# Exploring an antibody interface with SrfA

Target, the SrfA protein from Gammaproteobacteria: MAEPQDKYTRRTGRTWADDQATYNRLREEADAARQKLRESGYSGAEYDQLRQAAFDLNRKANQYWEQMLSDLRQED

Starting antibody Fv, heavy and light variable domains: VH: QVQLVQSGAEVKKPGASVKVSCKAFGYTFTVLVIHWVRQAPGQGLEWVGWILAVLDFTRYAQKFQGRVTMTRDTSISTAYMELSRLRSDDTAVYYCARLPSRSQPGDNSWGQGTMVTVSS VL: DIQMTQSPSSVSASVGDRVTIACQASQYIDNDLNWYQQRPGKAPQLLIYAASNLQSGVPSRFSGSGSGTDFTLTINSLQPEDFATYYCQQSFDQPLTFGGGTKLEIK

Structure prediction before any mutation:
Amino acid sequence: MAEPQDKYTRRTGRTWADDQATYNRLREEADAARQKLRESGYSGAEYDQLRQAAFDLNRKANQYWEQMLSDLRQED
Amino acid sequence: QVQLVQSGAEVKKPGASVKVSCKAFGYTFTVLVIHWVRQAPGQGLEWVGWILAVLDFTRYAQKFQGRVTMTRDTSISTAYMELSRLRSDDTAVYYCARLPSRSQPGDNSWGQGTMVTVSS
Amino acid sequence: DIQMTQSPSSVSASVGDRVTIACQASQYIDNDLNWYQQRPGKAPQLLIYAASNLQSGVPSRFSGSGSGTDFTLTINSLQPEDFATYYCQQSFDQPLTFGGGTKLEIK
């Protein structure tokens, strides 16, 4: 049965599908930042800003995903 | 605790496909994230991808995009990995596993491994 | 992709020795670093998660340290069952990647 997804919605007030769409957008932003960093050649005046942006966006996407999984599994 | 049991060894020709199964016992299968990791003979470990069983939601390493498909059948608590257009350098032991994450630190369950041999 | 570099690739040691194994990430990975032991013919088994947390059932002679890019696995007073291959693995970003392994052999 699809009980985990129903419990997810009750716990969070959101559907898994909606949160998955949000996660996909965050992952796309993180991937785009990583591509900009790669295109910089890992040097130059913008390097520190590009590196920090790529790191922050990746961390944000990963934290969102981990929270989604935590909420899905919250039966103990 | 989760136990993961894999299908038996496979011998394939180049160009063929292989489908490895991974059956889970002792946990609610639908909330599992199942990783697939391979190891060529005498070599290190290489991540292939993962599937979230409840939603057939997957991520694959770029190296395998277009050749790998991960699926599941929740009615029998089984995940699958299918690798197509096999080459000799796909010869490896393929593992399914639960791996640690921030939401489930200390997760650790590995299947026994499935040897896939690709030879002419 | 985040490259994980392990050193040494192999080490010979005696029972009772202290061994350290290094793992370096090509970029910052916080403490999202796991250590595994693999005995010949067996699947890997988790030793350390989140850089320094000892998995349940793992002997206290194993310890992990480090954060950011530089990590160390230490085995104090080697036992016969410790002769195996050790891998680090980052879980900070996908694809998940492993170090090349360190084979620990009996001298």

The site is mostly helical. The heavy chain covers a hydrophobic patch of target W16, W65, L69 and L72 and reaches the charged E66 and R73. The light chain meets target F55, N58 and N62, along with the basic R27, R34 and R59.

All structures and binding outcomes here come from computation, not from measurement. Binder residues are marked heavy or light and numbered sequentially along each chain. Each variant is built on and compared with the reference, the best design so far, which is initially the starting Fv.

## 1. Heavy V54E

Heavy V54, in CDR-H2, only grazes target L72. Is the V54E variant predicted to bind less or more avidly than the reference?

Result: Less avidly, so the reference stays. The variant cannot be placed reliably on the target. A charge near a hydrophobic patch may be costly, but there are no contacts to confirm this.

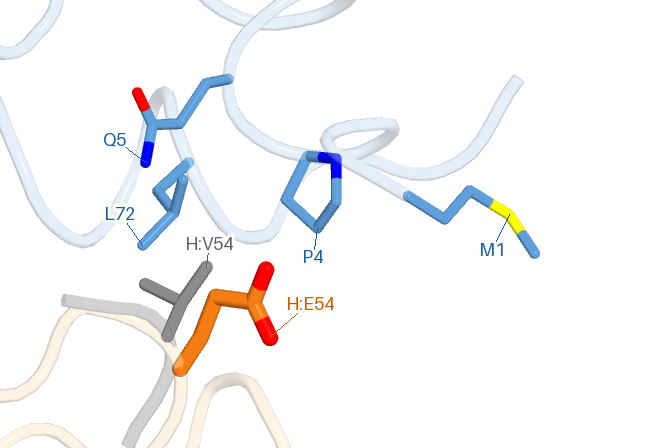
Heavy V54E, with the old side chain gray, the new one orange, and target M1, P4, Q5 and L72 blue. Dashes in these pictures mark polar contacts in a single prediction; a bond that most other predictions lack is treated as absent in the text.

## 2. Heavy V33F + heavy S103Y

Heavy V33, in CDR-H1, rests against target L69, while heavy S103, in CDR-H3, hydrogen-bonds to target E66. Does V33F + S103Y give better predicted affinity?

Result: No, poorer affinity, and neither edit is kept. No dependable binding geometry emerges. The aromatic rings may crowd spaces suited to small residues, though their effects cannot be separated.

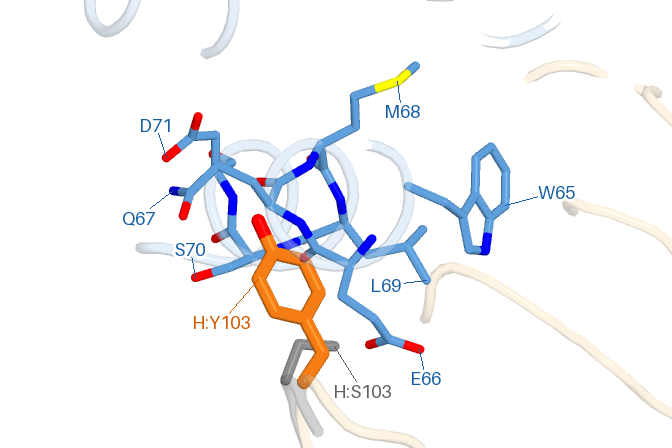
Heavy S103Y near target W65, E66, L69 and S70, with the variant laid onto the reference pose.

## 3. Light Y28L

Light Y28, in CDR-L1, lies against target F55. Is the binder improved by Y28L?

Result: It appears so, by a large predicted margin, and this variant becomes the reference. Leucine keeps the contact with target F55 and adds R51, while light F92 now reaches target R59. A smaller side chain may let the neighbouring light-chain loops settle closer to the helix.

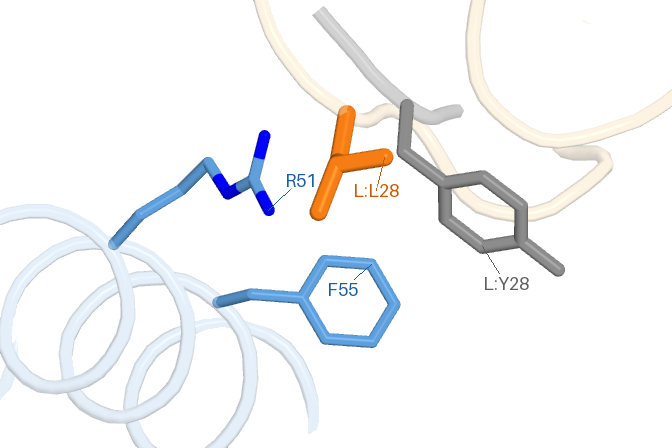
Light Y28L beside target R51 and F55.

## 4. Light L28Y + light F92Q

Light L28 touches target R51 and F55. Light F92, in CDR-L3, packs against target F55, N58 and R59, with backbone hydrogen bonds to N58 and N62. Is predicted binding enhanced by L28Y + F92Q?

Result: No, greatly diminished, so the reference stands. Tyrosine misses target R51, glutamine keeps only the backbone bonds, and heavy S101 loses its hydrogen bond to target E66. Variant 3 already shows that tyrosine is costly here, and losing the phenyl ring may add to that.

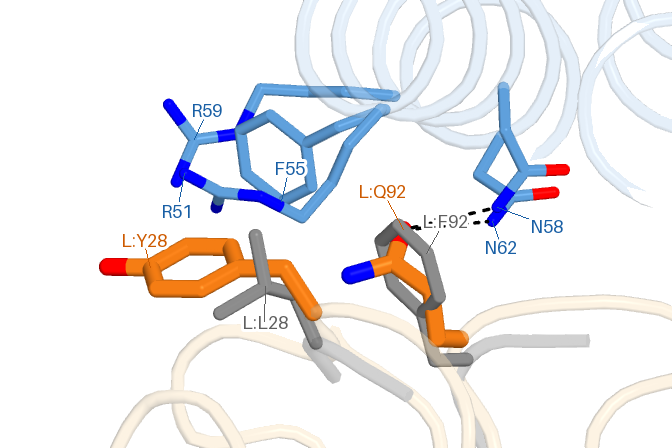
Light L28Y + F92Q with target R51, F55, N58, R59 and N62.

## 5. Heavy L55F + light F92Q

Heavy L55, in CDR-H2, contacts target Q5 and W16, and light F92 covers target F55, N58 and R59. Is L55F + F92Q expected to make the binder stickier?

Result: No, less sticky, and the pair is dropped. Heavy F55 adds target L72, which heavy V54 also contacts, and heavy R59 meets target R27. Light Q92 trades packing for further hydrogen bonds to target N58 and N62. The lost packing plausibly outweighs these gains.

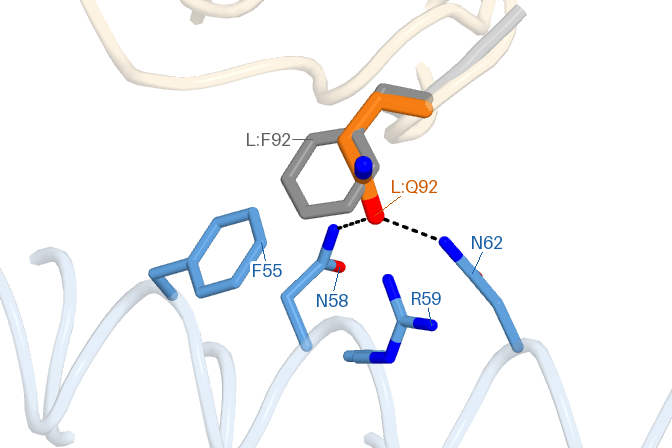
Light F92Q facing target F55, N58, R59 and N62.

## 6. Heavy L52S + heavy L55F

Heavy L52, in CDR-H2, nestles among target W16, L69 and L72, with heavy L55 nearby on target Q5 and W16. How does L52S + L55F affect the modelled bound state?

Result: It is strongly destabilised, and the reference is unchanged. The binder's position becomes uncertain. Since heavy F55 is accommodated in variant 5, the likelier cause is serine, which is small and polar for such a hydrophobic patch.

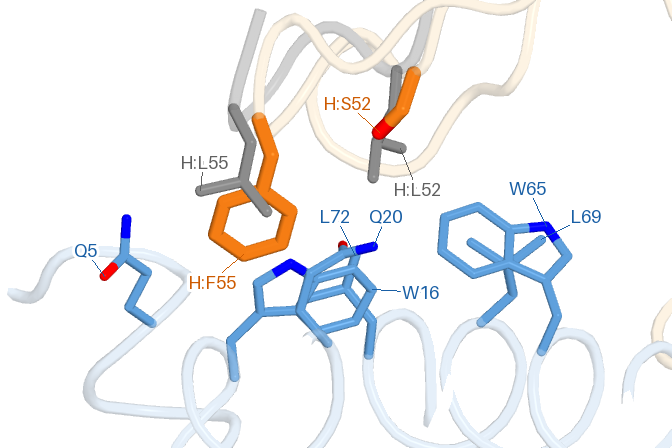
Heavy L52S + L55F among target Q5, W16, W65, L69 and L72.

## 7. Light F92Q

The ring of light F92, lying across target F55, N58 and R59, is now the only thing replaced. Is the F92Q variant predicted to bind less or more avidly?

Result: Far less avidly, so phenylalanine stays. Glutamine retains the backbone bonds, touches target F55 and adds a hydrogen bond to N58, but no longer packs against N58 or R59. Polar bonding apparently cannot replace the ring's broad surface. The milder loss in variant 5 suggests that heavy L55F partly compensates there.

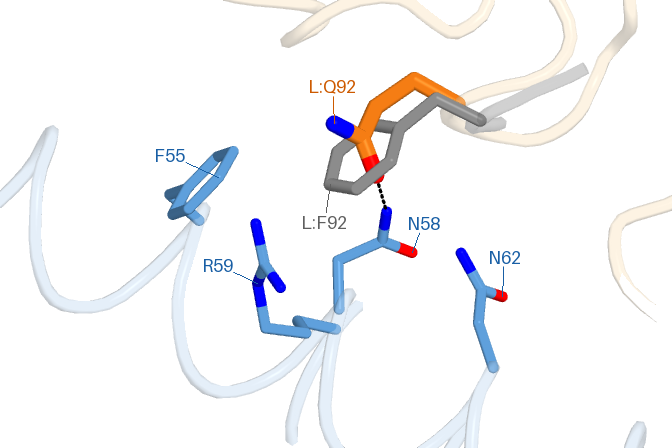
Light F92Q alongside target F55, N58, R59 and N62.

## 8. Heavy L32H + light L28E

Heavy L32, in CDR-H1, has no lasting contact with the target, while light L28 touches target R51 and F55. Does L32H + L28E give better predicted affinity?

Result: Yes, better affinity, and both edits enter the reference. Heavy H32 lies against target R73, while light E28 keeps target F55 but gives up packing with R51. The histidine contact may help, as may an acid near a basic surface, but neither edit is tested alone.

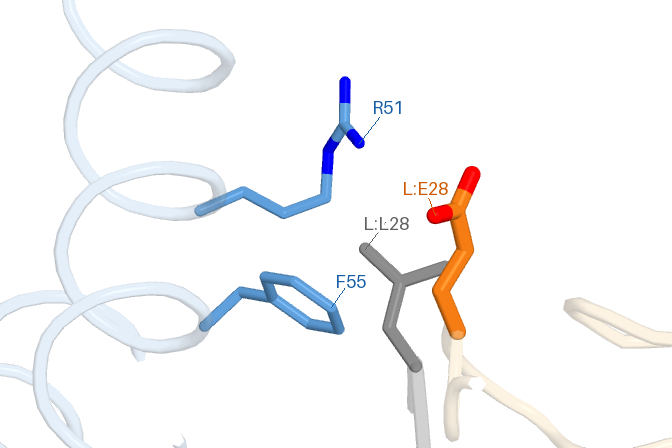
Light L28E next to target R51 and F55.

## 9. Heavy V54A

In this reference, heavy V54 sits against target P4. Is the binder improved by V54A?

Result: It appears not; predicted binding is about the same, and valine stays. Alanine still reaches target P4, although light D93 loses its packing with target R34. Valine's extra bulk seems to contribute little at this edge of the site.

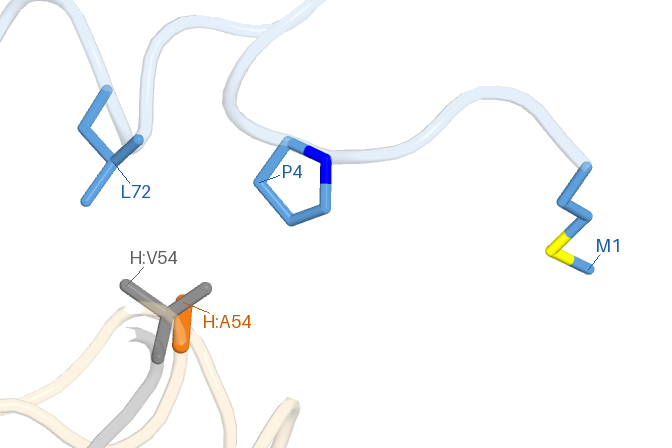
Heavy V54A near target M1, P4 and L72.

## 10. Heavy S101R + light F92W

Heavy S101, in CDR-H3, hydrogen-bonds to target E66, and light F92 engages target F55, N58, R59 and N62. Is predicted binding enhanced by S101R + F92W?

Result: No, sharply diminished, and neither edit is kept. Arginine forms a salt bridge with target E66 but approaches the like-charged R73. Tryptophan reaches target R34 and loses the backbone bonds to N58 and N62. The pose shifts: light E28 gains target L37 and Y42, while heavy W50 and L52 lose target W65 and W16, respectively. One or both larger residues probably lever the binder out of its seat.

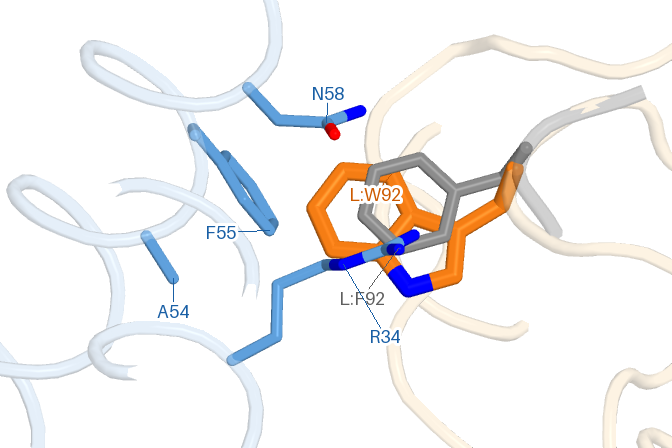
Light F92W with target R34, A54, F55 and N58, with the old binder laid onto the new pose.

## 11. Light E28Y

Light E28 rests on target F55. Is E28Y expected to make the binder stickier?

Result: No, less sticky, so glutamate remains. Tyrosine also touches target F55, but light F92 loses target R59 and heavy S101 loses its bond to target E66. Together with variant 3, this suggests that a ring here disturbs the fit elsewhere.

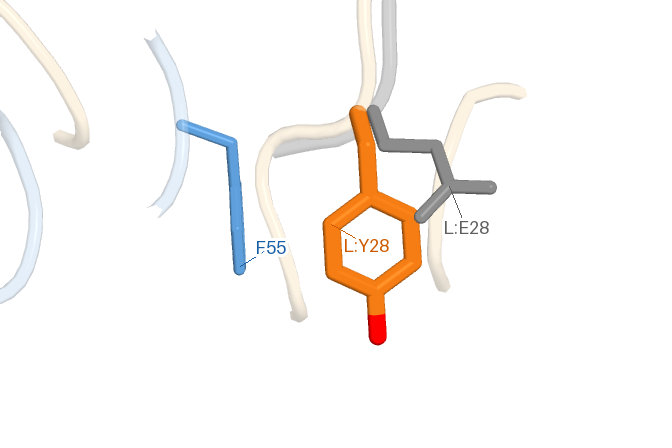
Light E28Y against target F55.

## 12. Heavy S103Y + light D30I

Heavy S103 hydrogen-bonds to target E66 and R73, and light D30, in CDR-L1, forms a salt bridge with target R59. What does S103Y + D30I do to the modelled bound state?

Result: It is greatly destabilised, and the reference holds. No trustworthy arrangement of the complex is found. Isoleucine cannot form the salt bridge, and tyrosine may not fit where serine does, so either could be responsible.

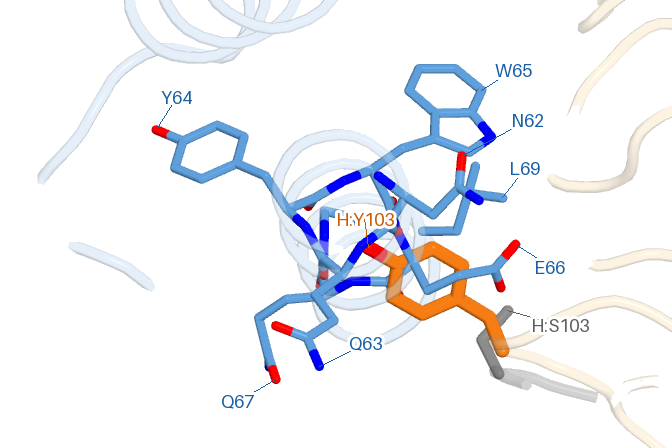
Heavy S103Y near target N62, W65, E66 and L69, with the variant superimposed on the reference pose.

## 13. Heavy T30M + light F92I

Heavy T30, in CDR-H1, brushes target P4, while light F92 spans target F55, N58 and R59. Is the T30M + F92I variant predicted to bind less or more avidly?

Result: Less avidly, and both edits are set aside. Methionine merely skims target A2, and isoleucine keeps only the backbone bond to target N62. Light D93 gains a hydrogen bond to target N58 but loses packing with R34. The missing ring is a plausible cause, though it is not isolated here.

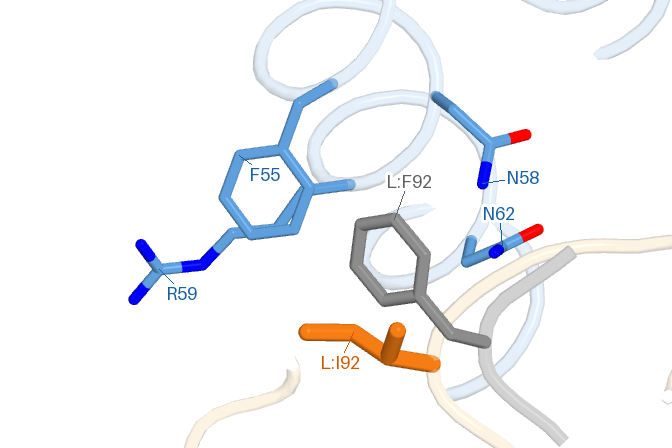
Light F92I opposite target F55, N58, R59 and N62.

## 14. Heavy V33I

Heavy V33 makes only glancing contact with target W65, L69 and R73 in this reference. Does V33I give better predicted affinity?

Result: No, about equal affinity, so valine is retained. Isoleucine presses on target L69 and light E28 gains a salt bridge with target R51, but heavy F57 loses target Y23. The gains and the loss may cancel.

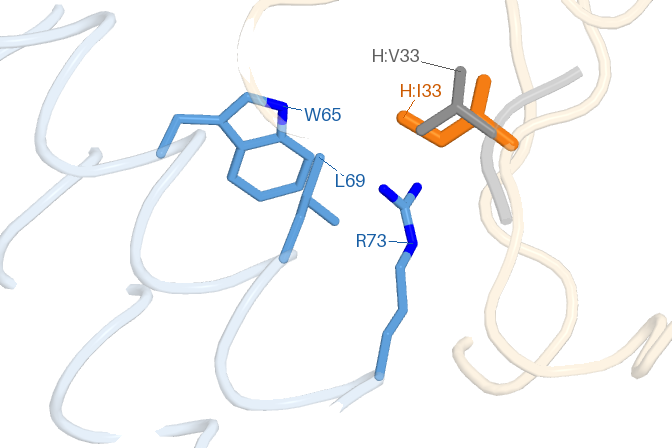
Heavy V33I among target W65, L69 and R73.

## 15. Heavy F57T + heavy S103K

Heavy F57, in CDR-H2, packs against target Q20, Y23 and W65, and heavy S103 bonds to target E66 and R73. Is the binder improved by F57T + S103K?

Result: It appears not; predicted binding worsens greatly, and the reference stays. Threonine scarcely reaches target W16, Q20 and W65. Lysine touches target E66 without a salt bridge or serine's hydrogen bonds. The lost packing and the lost bonds may both contribute.

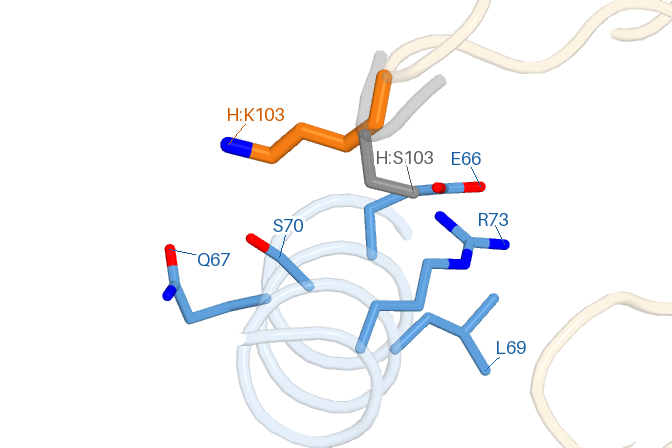
Heavy S103K near target E66, L69, S70 and R73.

## 16. Heavy V54E + heavy L55F

Heavy V54 contacts target P4, and heavy L55 contacts target Q5 and W16. Is predicted binding enhanced by V54E + L55F?

Result: Yes, enhanced, and this variant becomes the reference. Phenylalanine keeps target Q5 and W16 and extends to L72. Glutamate stays on target P4, though close to the like-charged E3. Fuller coverage of the hydrophobic patch is the likelier benefit, since V54E alone does worse in the starting design.

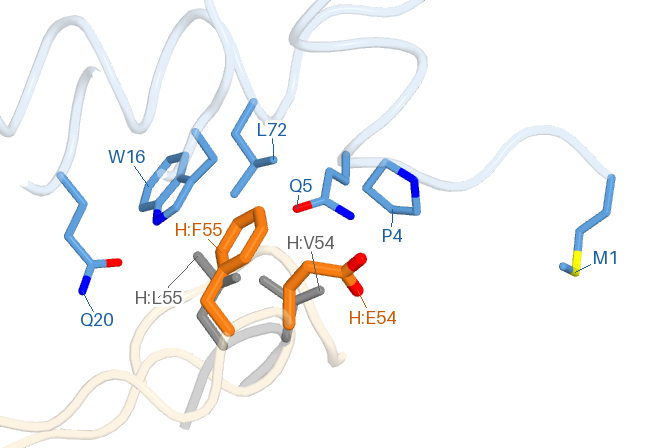
Heavy V54E + L55F with target P4, Q5, W16 and L72.

## 17. Heavy F55L

Heavy F55 lies against target Q5, W16 and L72. Is F55L expected to make the binder stickier?

Result: No, less sticky, so phenylalanine is kept. Leucine holds target Q5 and W16 but loses L72. With heavy E54 unchanged, this isolates a benefit of the ring, probably its longer reach.

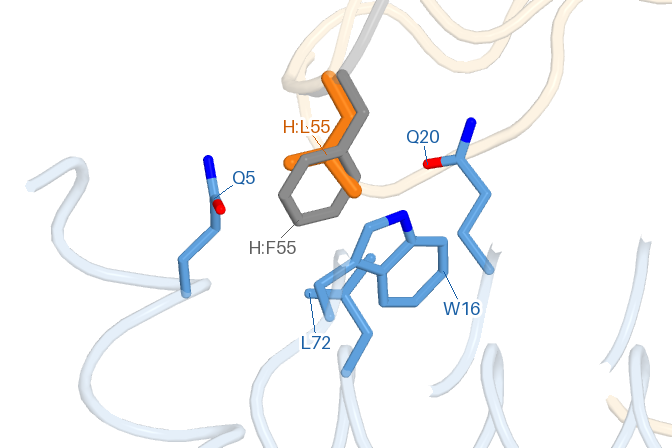
Heavy F55L beside target Q5, W16, Q20 and L72.

## The final design and what the target wants

The best design is variant 16, which carries heavy L32H + V54E + L55F and light Y28E and is predicted to bind far better than the start. Its interface is modelled with confidence and includes hydrogen bonds from heavy H32 to target R73 and from heavy R59 to target N24.

Final sequences: VH: QVQLVQSGAEVKKPGASVKVSCKAFGYTFTVHVIHWVRQAPGQGLEWVGWILAEFDFTRYAQKFQGRVTMTRDTSISTAYMELSRLRSDDTAVYYCARLPSRSQPGDNSWGQGTMVTVSS VL: DIQMTQSPSSVSASVGDRVTIACQASQEIDNDLNWYQQRPGKAPQLLIYAASNLQSGVPSRFSGSGSGTDFTLTINSLQPEDFATYYCQQSFDQPLTFGGGTKLEIK

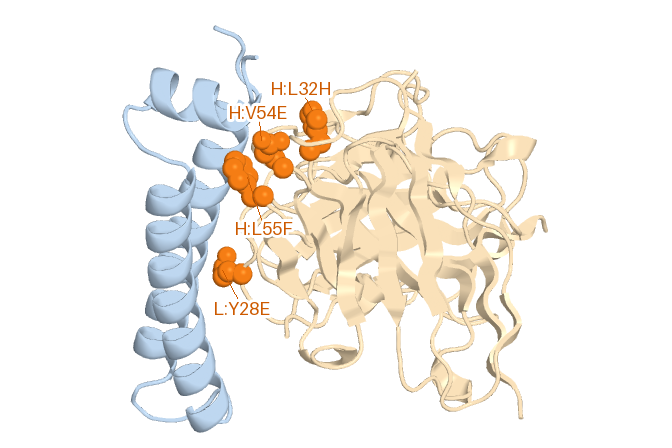
The whole final complex, with the target pale blue, the binder pale orange, and side chains that differ from the start as orange spheres.

On the heavy chain, the predictions favor large hydrophobic side chains at W50, L52, F55 and F57, covering target W16, Y23, W65, L69 and L72. The evidence is most direct for phenylalanine over leucine at heavy 55. Around target E66 and R73, they favor small hydrogen-bonding residues at heavy S101 and S103, with heavy V31 and H32 also holding R73. Every variant that enlarges either serine does worse, although each carries a second edit. Heavy 33 accepts valine or isoleucine. Heavy 54 tolerates alanine, and its glutamate has no demonstrated benefit of its own.

On the light chain, the predictions favor phenylalanine at 92, lying across target F55, N58 and R59, and leucine or glutamate at light 28. The acidic light D30 and D93 pair with target arginines, though neither is tested alone. The predictions argue against tyrosine at light 28, bulky replacements for the CDR-H3 serines, and trading central hydrophobic packing for polar side chains, even ones that add hydrogen bonds.